Fitting a helical minibinder to a TetR/AcrR family regulator

How can a small protein cover a greasy surface while satisfying the charged and polar groups scattered across it? That is the problem posed by this site on a TetR/AcrR family transcriptional regulator from Bacillaceae, whose helices mix aromatic and aliphatic side chains with acids, bases and amides. The binder meets it with three helices in 72 residues. All structures and binding effects here are computed by a model, and none is measured.

Target sequence: MNPTFERLPEKKKQQIINACLEEFAENGFENTSTNKIIERAEISKGLLFHYFKNKKTLYLFLLERSARLVTDQVFDHLEAETEKDFFERIKKVAILKMNFFSKHTNEYLILINGFFNTPKDLEKDITVLYEKLYKQMMQFNANQLFDYLHEEQIRTGLTKEFVLEYVLNVMDQFNRGLLRQYKGKEEDLLEDFNPLLNRLDQYIDILKYGVYERT

Starting binder: MRRSSETQERIFKRFREFLPELAEEIREEIREKRKNGKDPTKEKLEELMVNQFLALEDADDAIFYFFLRYLF

Predicted structure:
């Protein structure tokens, strides 16, 4: 990306970015036309290629920008989350993540399409990008979730290690249920946030309080 | 409907090859932050999460499961 792009007025810069994002999110890399991009962005073809050289460089810029936005807005923002209870924190983090992606739907779609419909020439760049995102997710779990379960909160007969393993196995099955439900229609997940959060809430309630009252 | 291409299969294969090394890198970072030694609970949980991912053999399933871990 030519550095003169970053010096544009913020409104114009965002207009160009949004037009490109919409086109790539709707059509993917192969089916995106630079003619449709320049029409939607209301810029000349010459100016677009002055900033980004070609379609491949533009696409990589948008992928990297979308990944950076996830890092800056999801992971860094969640480090400021003040909820102290382990189970309530899991729910609040999920709500925050989903609210973020509902406001950044095109960024989510371009990232997921980057995996599903990767151009051959971008294979290495996209692999590196998603390894970085995976590492950030794993570090977040280790640093921002597991330490919030305290042994004094756990009933007699259970250990912190066992409870954390049990929670991870339950969440794995929750995610595998969604995997089966949305196979072939993965984009539709973002439209169903409220039902999914309600289902998560039920899982967390069972984990936190158990199923039966003790007599 | 989307289907994994030959490119996506290679990306998934690379990711599966790198996950054990990435998990080891993260475990070393956990050890260094503690300074008083290992944190065997976090290391065991890290291994569990990696193994849950690696149990997925279909590239489309693994790709979507990766994004589900962002959300849940």
């Amino acid at each position: 990306m030519n550095p003169t792009f970053e010096r544009l007025p913020e409104k114009k810069k965002q207009q160009i970015i949004n037009a490109c994002l919409e086109e790539f999110a709707e059509n993917g890399f192969e089916n995106t036309s630079t003619n449709k991009i320049i029409e939607r962005a209301e810029i000349s073809k010459g100016l677009l290629f002055h900033y980004f050289k070609n379609k491949k460089t533009l696409y990589l810029f948008l992928l990297e920008r979308s990944a950076r936005l996830v890092t800056d807005q999801v992971f860094d923002h969640l480090e400021a989350e003040t909820e102290k209870d382990f189970f309530e924190r899991i729910k609040k983090v999920a709500i925050l993540k989903m609210n973020f992606f509902s406001k950044h739907t095109n960024e989510y779609l371009i990232l997921i399409n980057g995996f599903f419909n990767t151009p051959k020439d971008l294979e290495k760049d996209i692999t590196v990008l998603y390894e970085k995102l995976y590492k950030q997710m794993m570090q977040f779990n280790a640093n921002q979730l597991f330490d919030y379960l305290h042994e004094e909160q756990i009933r007699t007969g259970l250990t912190k290690e066992f409870v954390l393993e049990y929670v991870l196995n339950v969440m794995d099955q929750f995610n595998r249920g969604l995997l089966r439900q949305y196979k072939g229609k993965e984009e539709d997940l973002l439209e169903d946030f409220n039902p999914l959060l309600n289902r998560l809430d039920q899982y967390i309630d069972i984990l936190k309080y158990g199923v039966y009252e003790r007599t | 409907m989307r289907r994994s291409s030959e490119t996506q299969e290679r990306i998934f294969k690379r990711f599966r090859e790198f996950l054990p090394e990435l998990a080891e890198e993260i475990r070393e970072e956990i050890r260094e932050k503690r300074k008083n030694g290992k944190d065997p609970t976090k290391e065991k949980l890290e291994e569990l999460m990696v193994n849950q991912f690696l149990a997925l053999e279909d590239a489309d399933d693994a790709i979507f499961y990766f994004f589900l871990r962002y959300l849940f």

Each variant mutates the binder and is compared with the working design, the best so far.

1. Q8E/F64L/Y70M. The binder's Gln8 hydrogen-bonds to the target's Thr118 and Phe115 backbone, Phe64 lies against a patch including Ile112, Phe116 and Leu179, and Tyr70 touches Val70. Computed binding goes down, so the starting design stays. Glu8 finds no lasting partner, and Leu64 covers less surface. Glutamate lacks glutamine's hydrogen-bond donor, which may explain part of the drop.

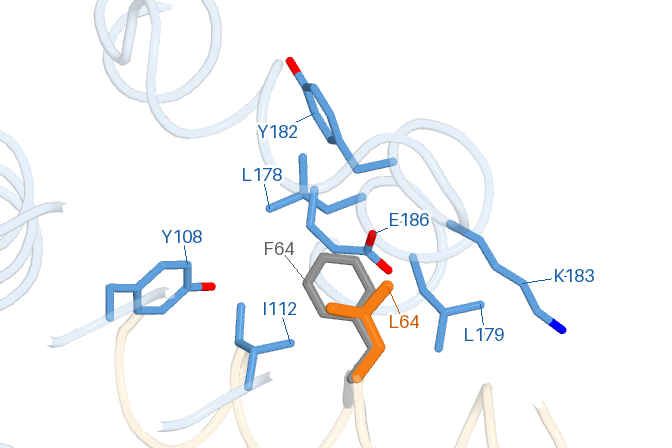
F64L near the target's Leu179 and Lys183, with the old side chain gray, the new one orange and target residues blue. Only one of the repeated predictions is pictured each time, with dashes for its possible hydrogen bonds; the description keeps to bonds found in a majority of the models.

2. F64L/Y70M/F72L. Two of those mutations return with one at Phe72, which rests against the target's Met98, Phe174 and Leu178. Computed binding holds roughly steady, and nothing is adopted. Leu64 keeps much of its patch, while Leu72 only grazes the target. The comparison points toward Q8E as the earlier liability, unless F72L is compensating here.

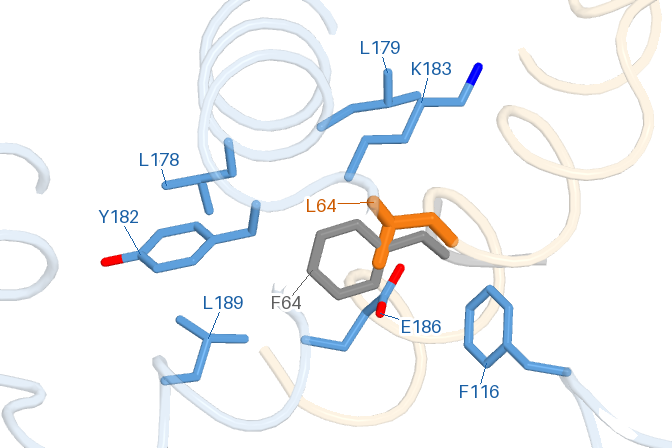
F64L among the target's Phe116, Leu179 and Tyr182.

3. F18Y/F66R/F72L. Besides Phe72, this changes Phe18, which touches the target's Glu131, and Phe66, which contacts its Tyr130, Leu133 and Tyr134. The variant is far less likely to bind, by the model, and is dropped without a reliable placement. F72L was tolerated before, so arginine's charge on the hydrophobic patch is a plausible cause, though F18Y may contribute.

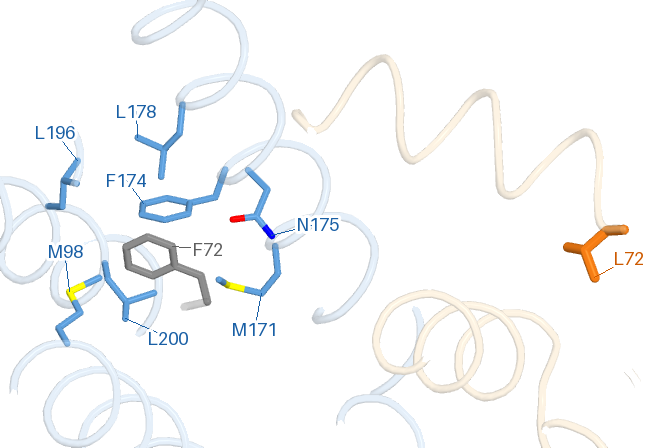
F72L near the target's Met98 and Phe174, with the variant overlaid on the earlier design's pose.

4. D60T/D61L/Y65L. On binder helix 3, Asp60 touches the target's Phe116, Asp61 pairs with Lys183, and Tyr65 hydrogen-bonds to Asp172. Computed binding falls sharply, and the mutations are discarded. The model cannot settle on a complex. Leucine can supply neither the salt bridge nor the hydrogen bond, so lost polar pairing is a reasonable guess.

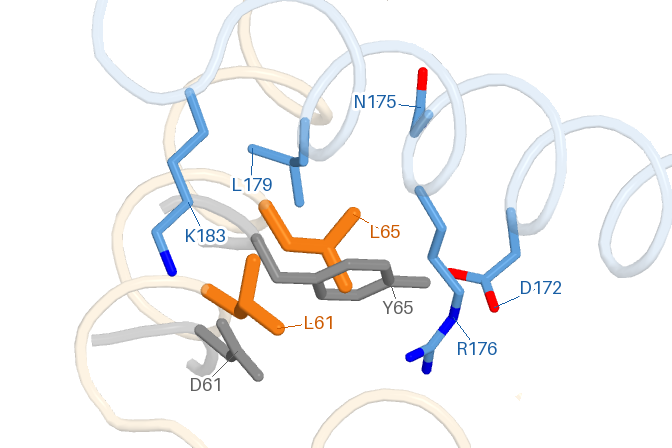
Y65L and D61L near the target's Asp172, Leu179 and Lys183.

5. M49Q/Y70F. Met49 lies against the target's Met138 and Leu168, while Tyr70 touches Val70 and makes a backbone hydrogen bond to Lys97. Computed binding goes up, making this the working design. Gln49 preserves the packing and adds a hydrogen bond to the target's Asn141. Phe70 extends its contacts to Ala67, Phe101 and Met137, surroundings that may suit a ring without a hydroxyl. Either mutation could account for the gain.

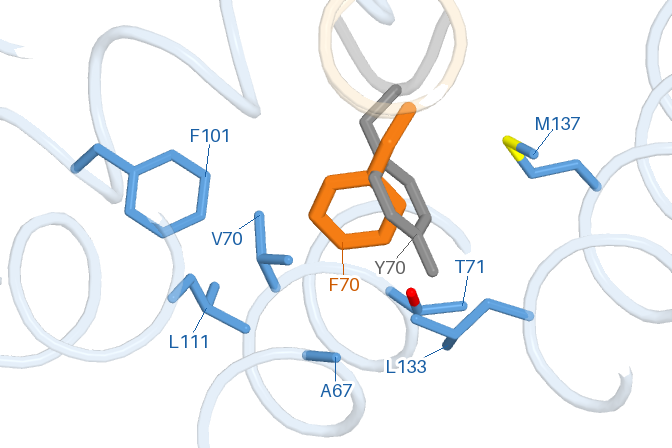
Y70F among the target's Ala67, Val70, Phe101 and Met137.

6. T41Q/F67Y. Thr41 touches the target's Glu161, and Phe67 sits against Tyr108 and Ile112. By the model, this pair is much less likely to bind, and it is set aside. Gln41 still touches Glu161, and Tyr67 even gains a hydrogen bond to the Tyr108 backbone, but the binder's Lys44 loses its salt bridge to the target's Glu165. Burying a hydroxyl may cost more than the new bond repays.

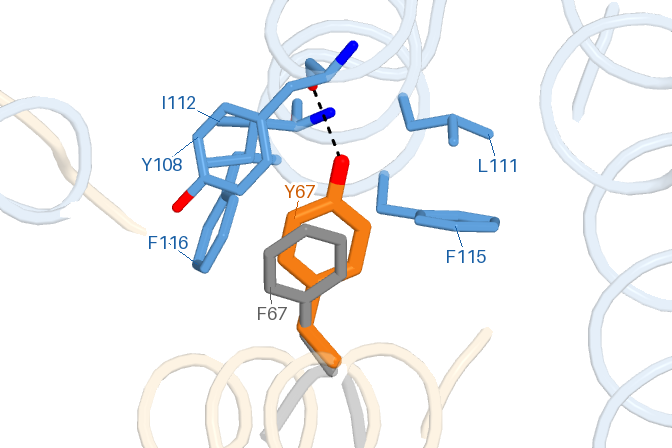
F67Y beside the target's Tyr108, Ile112 and Phe115.

7. L45Q/D60E. Leu45 nestles among the target's Phe146, Leu164, Glu165 and Leu168, whereas Asp60 only brushes Phe116 and Lys183. Computed binding declines, leaving the working design unchanged. Gln45 keeps most of those neighbors and bonds to the Glu161 backbone, and Glu60 reaches Phe116. The amide at 45 may be too polar for its surroundings.

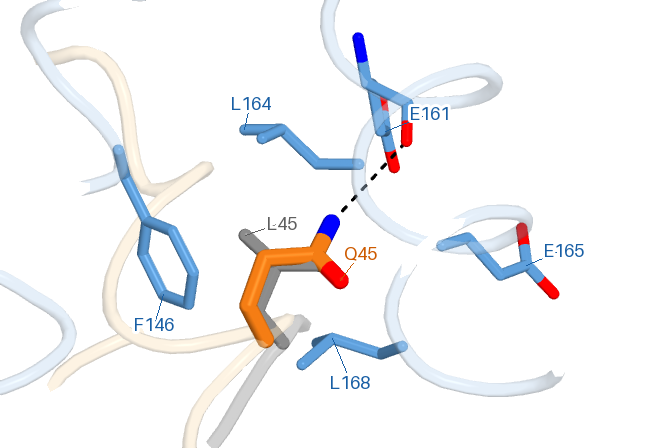
L45Q among the target's Phe146, Glu161, Leu164 and Leu168.

8. I63P/F70M. Ile63 contacts the target's Phe115, Phe116 and Tyr130, and Phe70 contacts Ala67, Val70, Phe101 and Met137. The model rates the variant more likely to bind, and both mutations are carried forward. Pro63 retains only Phe116, while Met70 touches Tyr108 and Met137. These sparser contacts do not explain the gain. Proline may steady the first turn of helix 3, but its effect is not isolated.

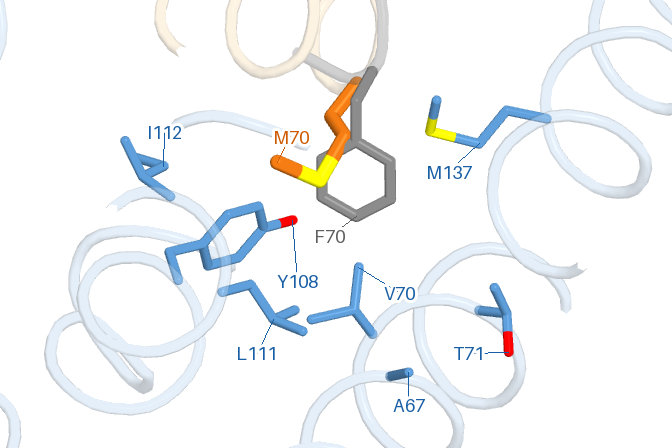
F70M near the target's Tyr108 and Met137.

9. D39M/L45A. Asp39, in a binder loop, skims the target's Phe146, while Leu45 now contacts Ala142, Leu164, Glu165 and Leu168. Computed binding goes down, and neither mutation is kept. Met39 hardly reaches the target, and Ala45 touches only Phe146. Together with the glutamine result, this suggests that position 45 needs both bulk and nonpolar character.

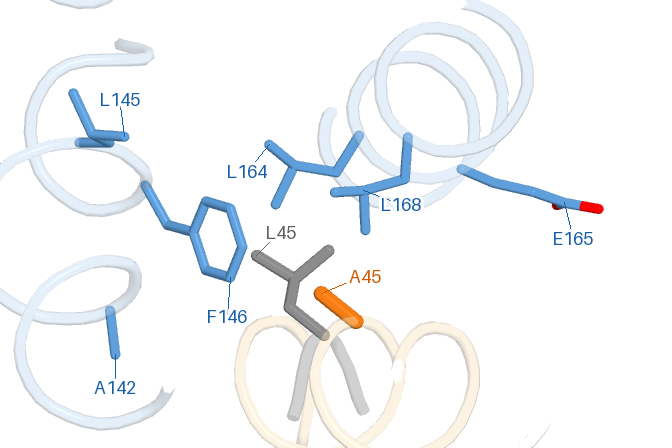
L45A near the target's Phe146, Leu164 and Leu168.

10. D58F/F67L. Asp58 forms a salt bridge with the target's Lys183, and Phe67 is now surrounded by Phe101, Tyr108, Ile112 and Leu190. Computed binding drops steeply, so the working design stands. No dependable pose emerges. Losing the charge pair, shrinking the pocket's occupant, or both could be responsible.

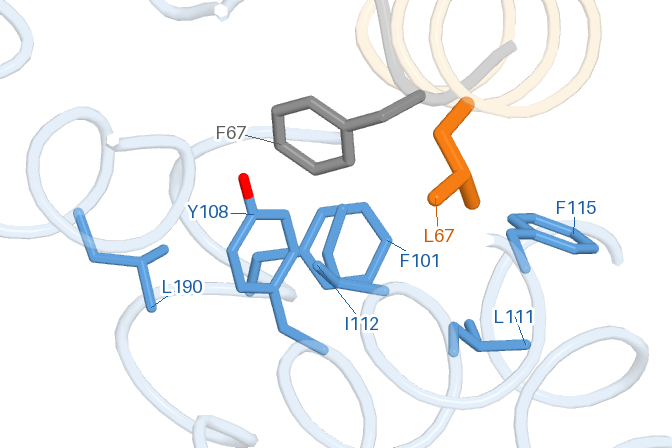
F67L among the target's Phe101, Tyr108, Ile112 and Leu190.

11. Q8Y/F67G. Gln8 currently leans on the target's Phe116, and Phe67 occupies the same pocket. This variant is far less likely to bind, by the model, and is rejected. Its placement is too uncertain to read contacts from. Glycine would empty the pocket and could loosen helix 3, although Tyr8 may share the blame.

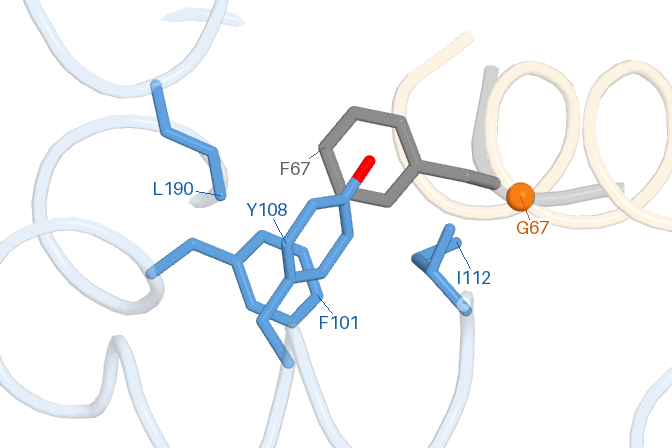
F67G near the target's Phe101, Tyr108, Ile112 and Leu190.

12. L19M/Q49S/D58S. Leu19 touches the target's Tyr134, Gln49 hydrogen-bonds to Asn141 and packs against Met138 and Leu168, and Asp58 pairs with Lys183. There is a large fall in computed binding, and nothing carries over. Met19 keeps its contact, but Ser49 merely grazes Tyr134 and Ser58 has no stable partner. Serine seems too short at 49, and it lacks the charge used at 58.

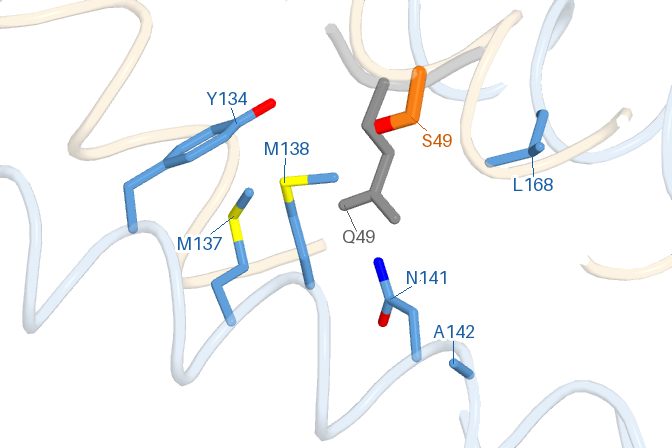
Q49S near the target's Tyr134, Met138, Asn141 and Leu168.

13. D58V/M70R. Asp58 is the partner of the target's Lys183, and Met70 lies against Tyr108 and Met137. Computed binding plunges, and the pair is discarded. The model finds no convincing arrangement. Valine removes a salt bridge while arginine would bring charge into a largely nonpolar pocket, and either could be costly.

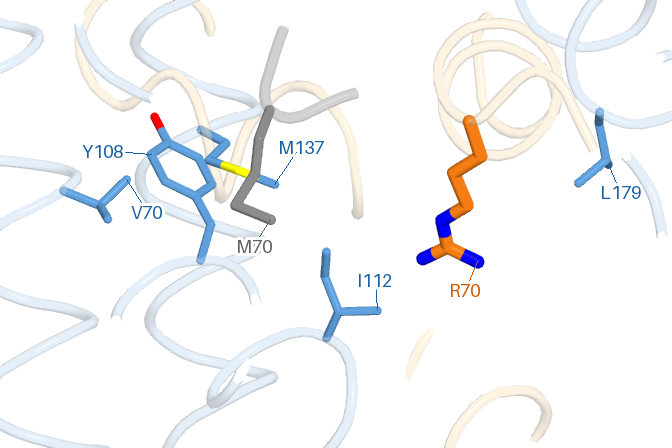
M70R near the target's Tyr108 and Met137, with the variant overlaid on the earlier design's pose.

14. E46D/L48Y. On binder helix 2, Glu46 touches the target's Met138 and Gln139, and Leu48 touches Glu165, Leu168 and Asn169. The model finds binding much less likely, so the working design remains. Asp46 loses contact, and Tyr48 keeps only Glu165 and Leu168. A shorter reach at 46 and extra bulk at 48 may upset the seating of this helix.

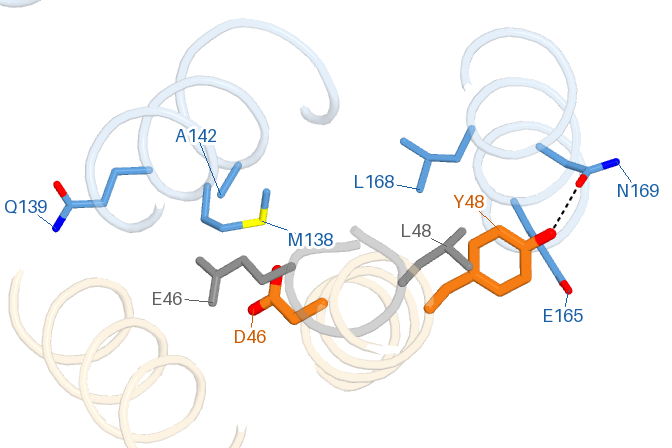
L48Y and E46D near the target's Met138, Gln139, Glu165 and Leu168.

15. M1G/A62L/F72N. Met1 and Ala62 have no consistent target contacts, while the terminal Phe72 touches the target's Met98, Met171, Phe174 and Asn175, among others. Computed binding goes up, and this becomes the working design. Gly1 stays free, Leu62 reaches the target's Tyr130, and Asn72 hydrogen-bonds to Asn175 while still touching Met171 and Phe174. The new packing, the new hydrogen bond or both may help.

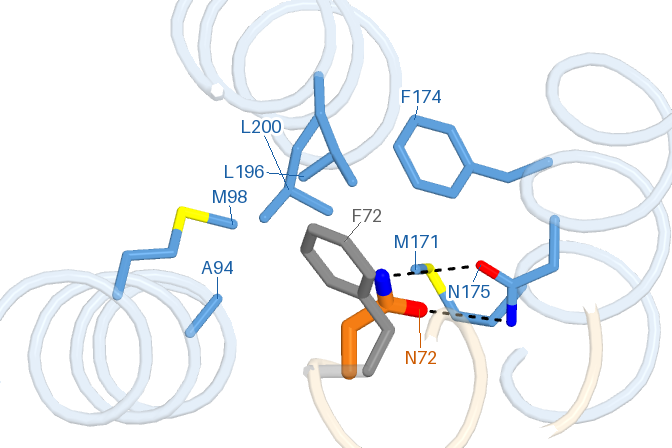
F72N near the target's Met171, Phe174 and Asn175.

16. K44T/E46Q. Lys44 makes a salt bridge with the target's Glu161, and Glu46 rests on Met138. Computed binding is essentially unchanged, and the working design is retained. Thr44 gives up the bridge, while Gln46 keeps Met138. That bridge appears dispensable, and length may matter more than charge at 46.

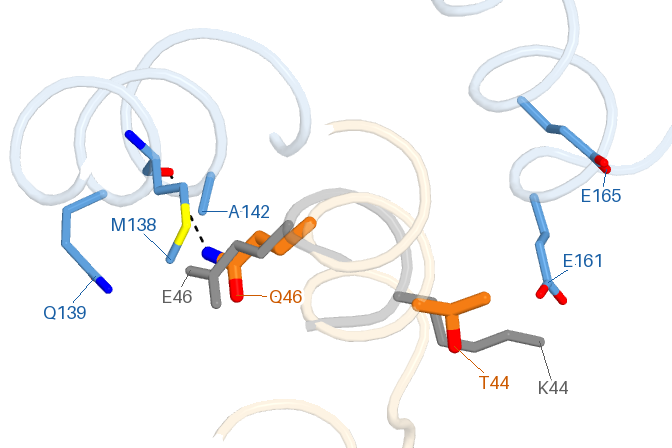
E46Q and K44T near the target's Met138 and Glu161.

The best design is variant 15, which carries M1G/M49Q/A62L/I63P/Y70M/F72N relative to the start. By the model it is far more likely to bind than the starting binder, and its interface is predicted with confidence.

Final binder: GRRSSETQERIFKRFREFLPELAEEIREEIREKRKNGKDPTKEKLEELQVNQFLALEDADDLPFYFFLRMLN

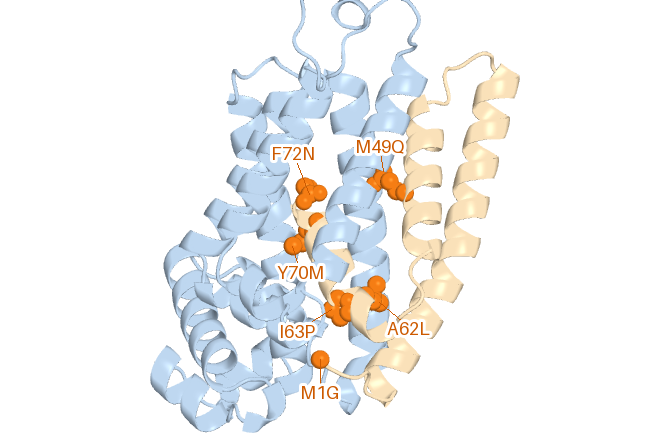
The final complex, with the target pale blue, the binder pale orange and side chains that differ from the start as orange spheres.

The predictions favor a nonpolar core on binder helix 3: Phe66 against the target's Tyr130 and Tyr134, Phe67 against Tyr108 and Ile112, and methionine or phenylalanine at 70 near Phe101. Binder positions 64 and 72 seem not to need a ring, and the best design has leucine at 62, proline at 63 and asparagine at 72. On helix 2, the model favors leucine at 45 and 48 beside the target's Leu168, and glutamate or glutamine at 46.

Around that core, the predictions favor polar groups with matching partners: the binder's Gln8 with the target's Thr118, Gln49 with Asn141, Tyr65 with Asp172, and Asp58 and Asp61 with Lys183. They argue against arginine at 66 or 70, shrinking or adding a hydroxyl to Phe67, making Leu45 small or polar, and removing the charge at 58. Because every variant combines mutations, these preferences remain inferences, best supported at positions 45, 58 and 67, where different substitutions repeatedly accompany lower computed binding.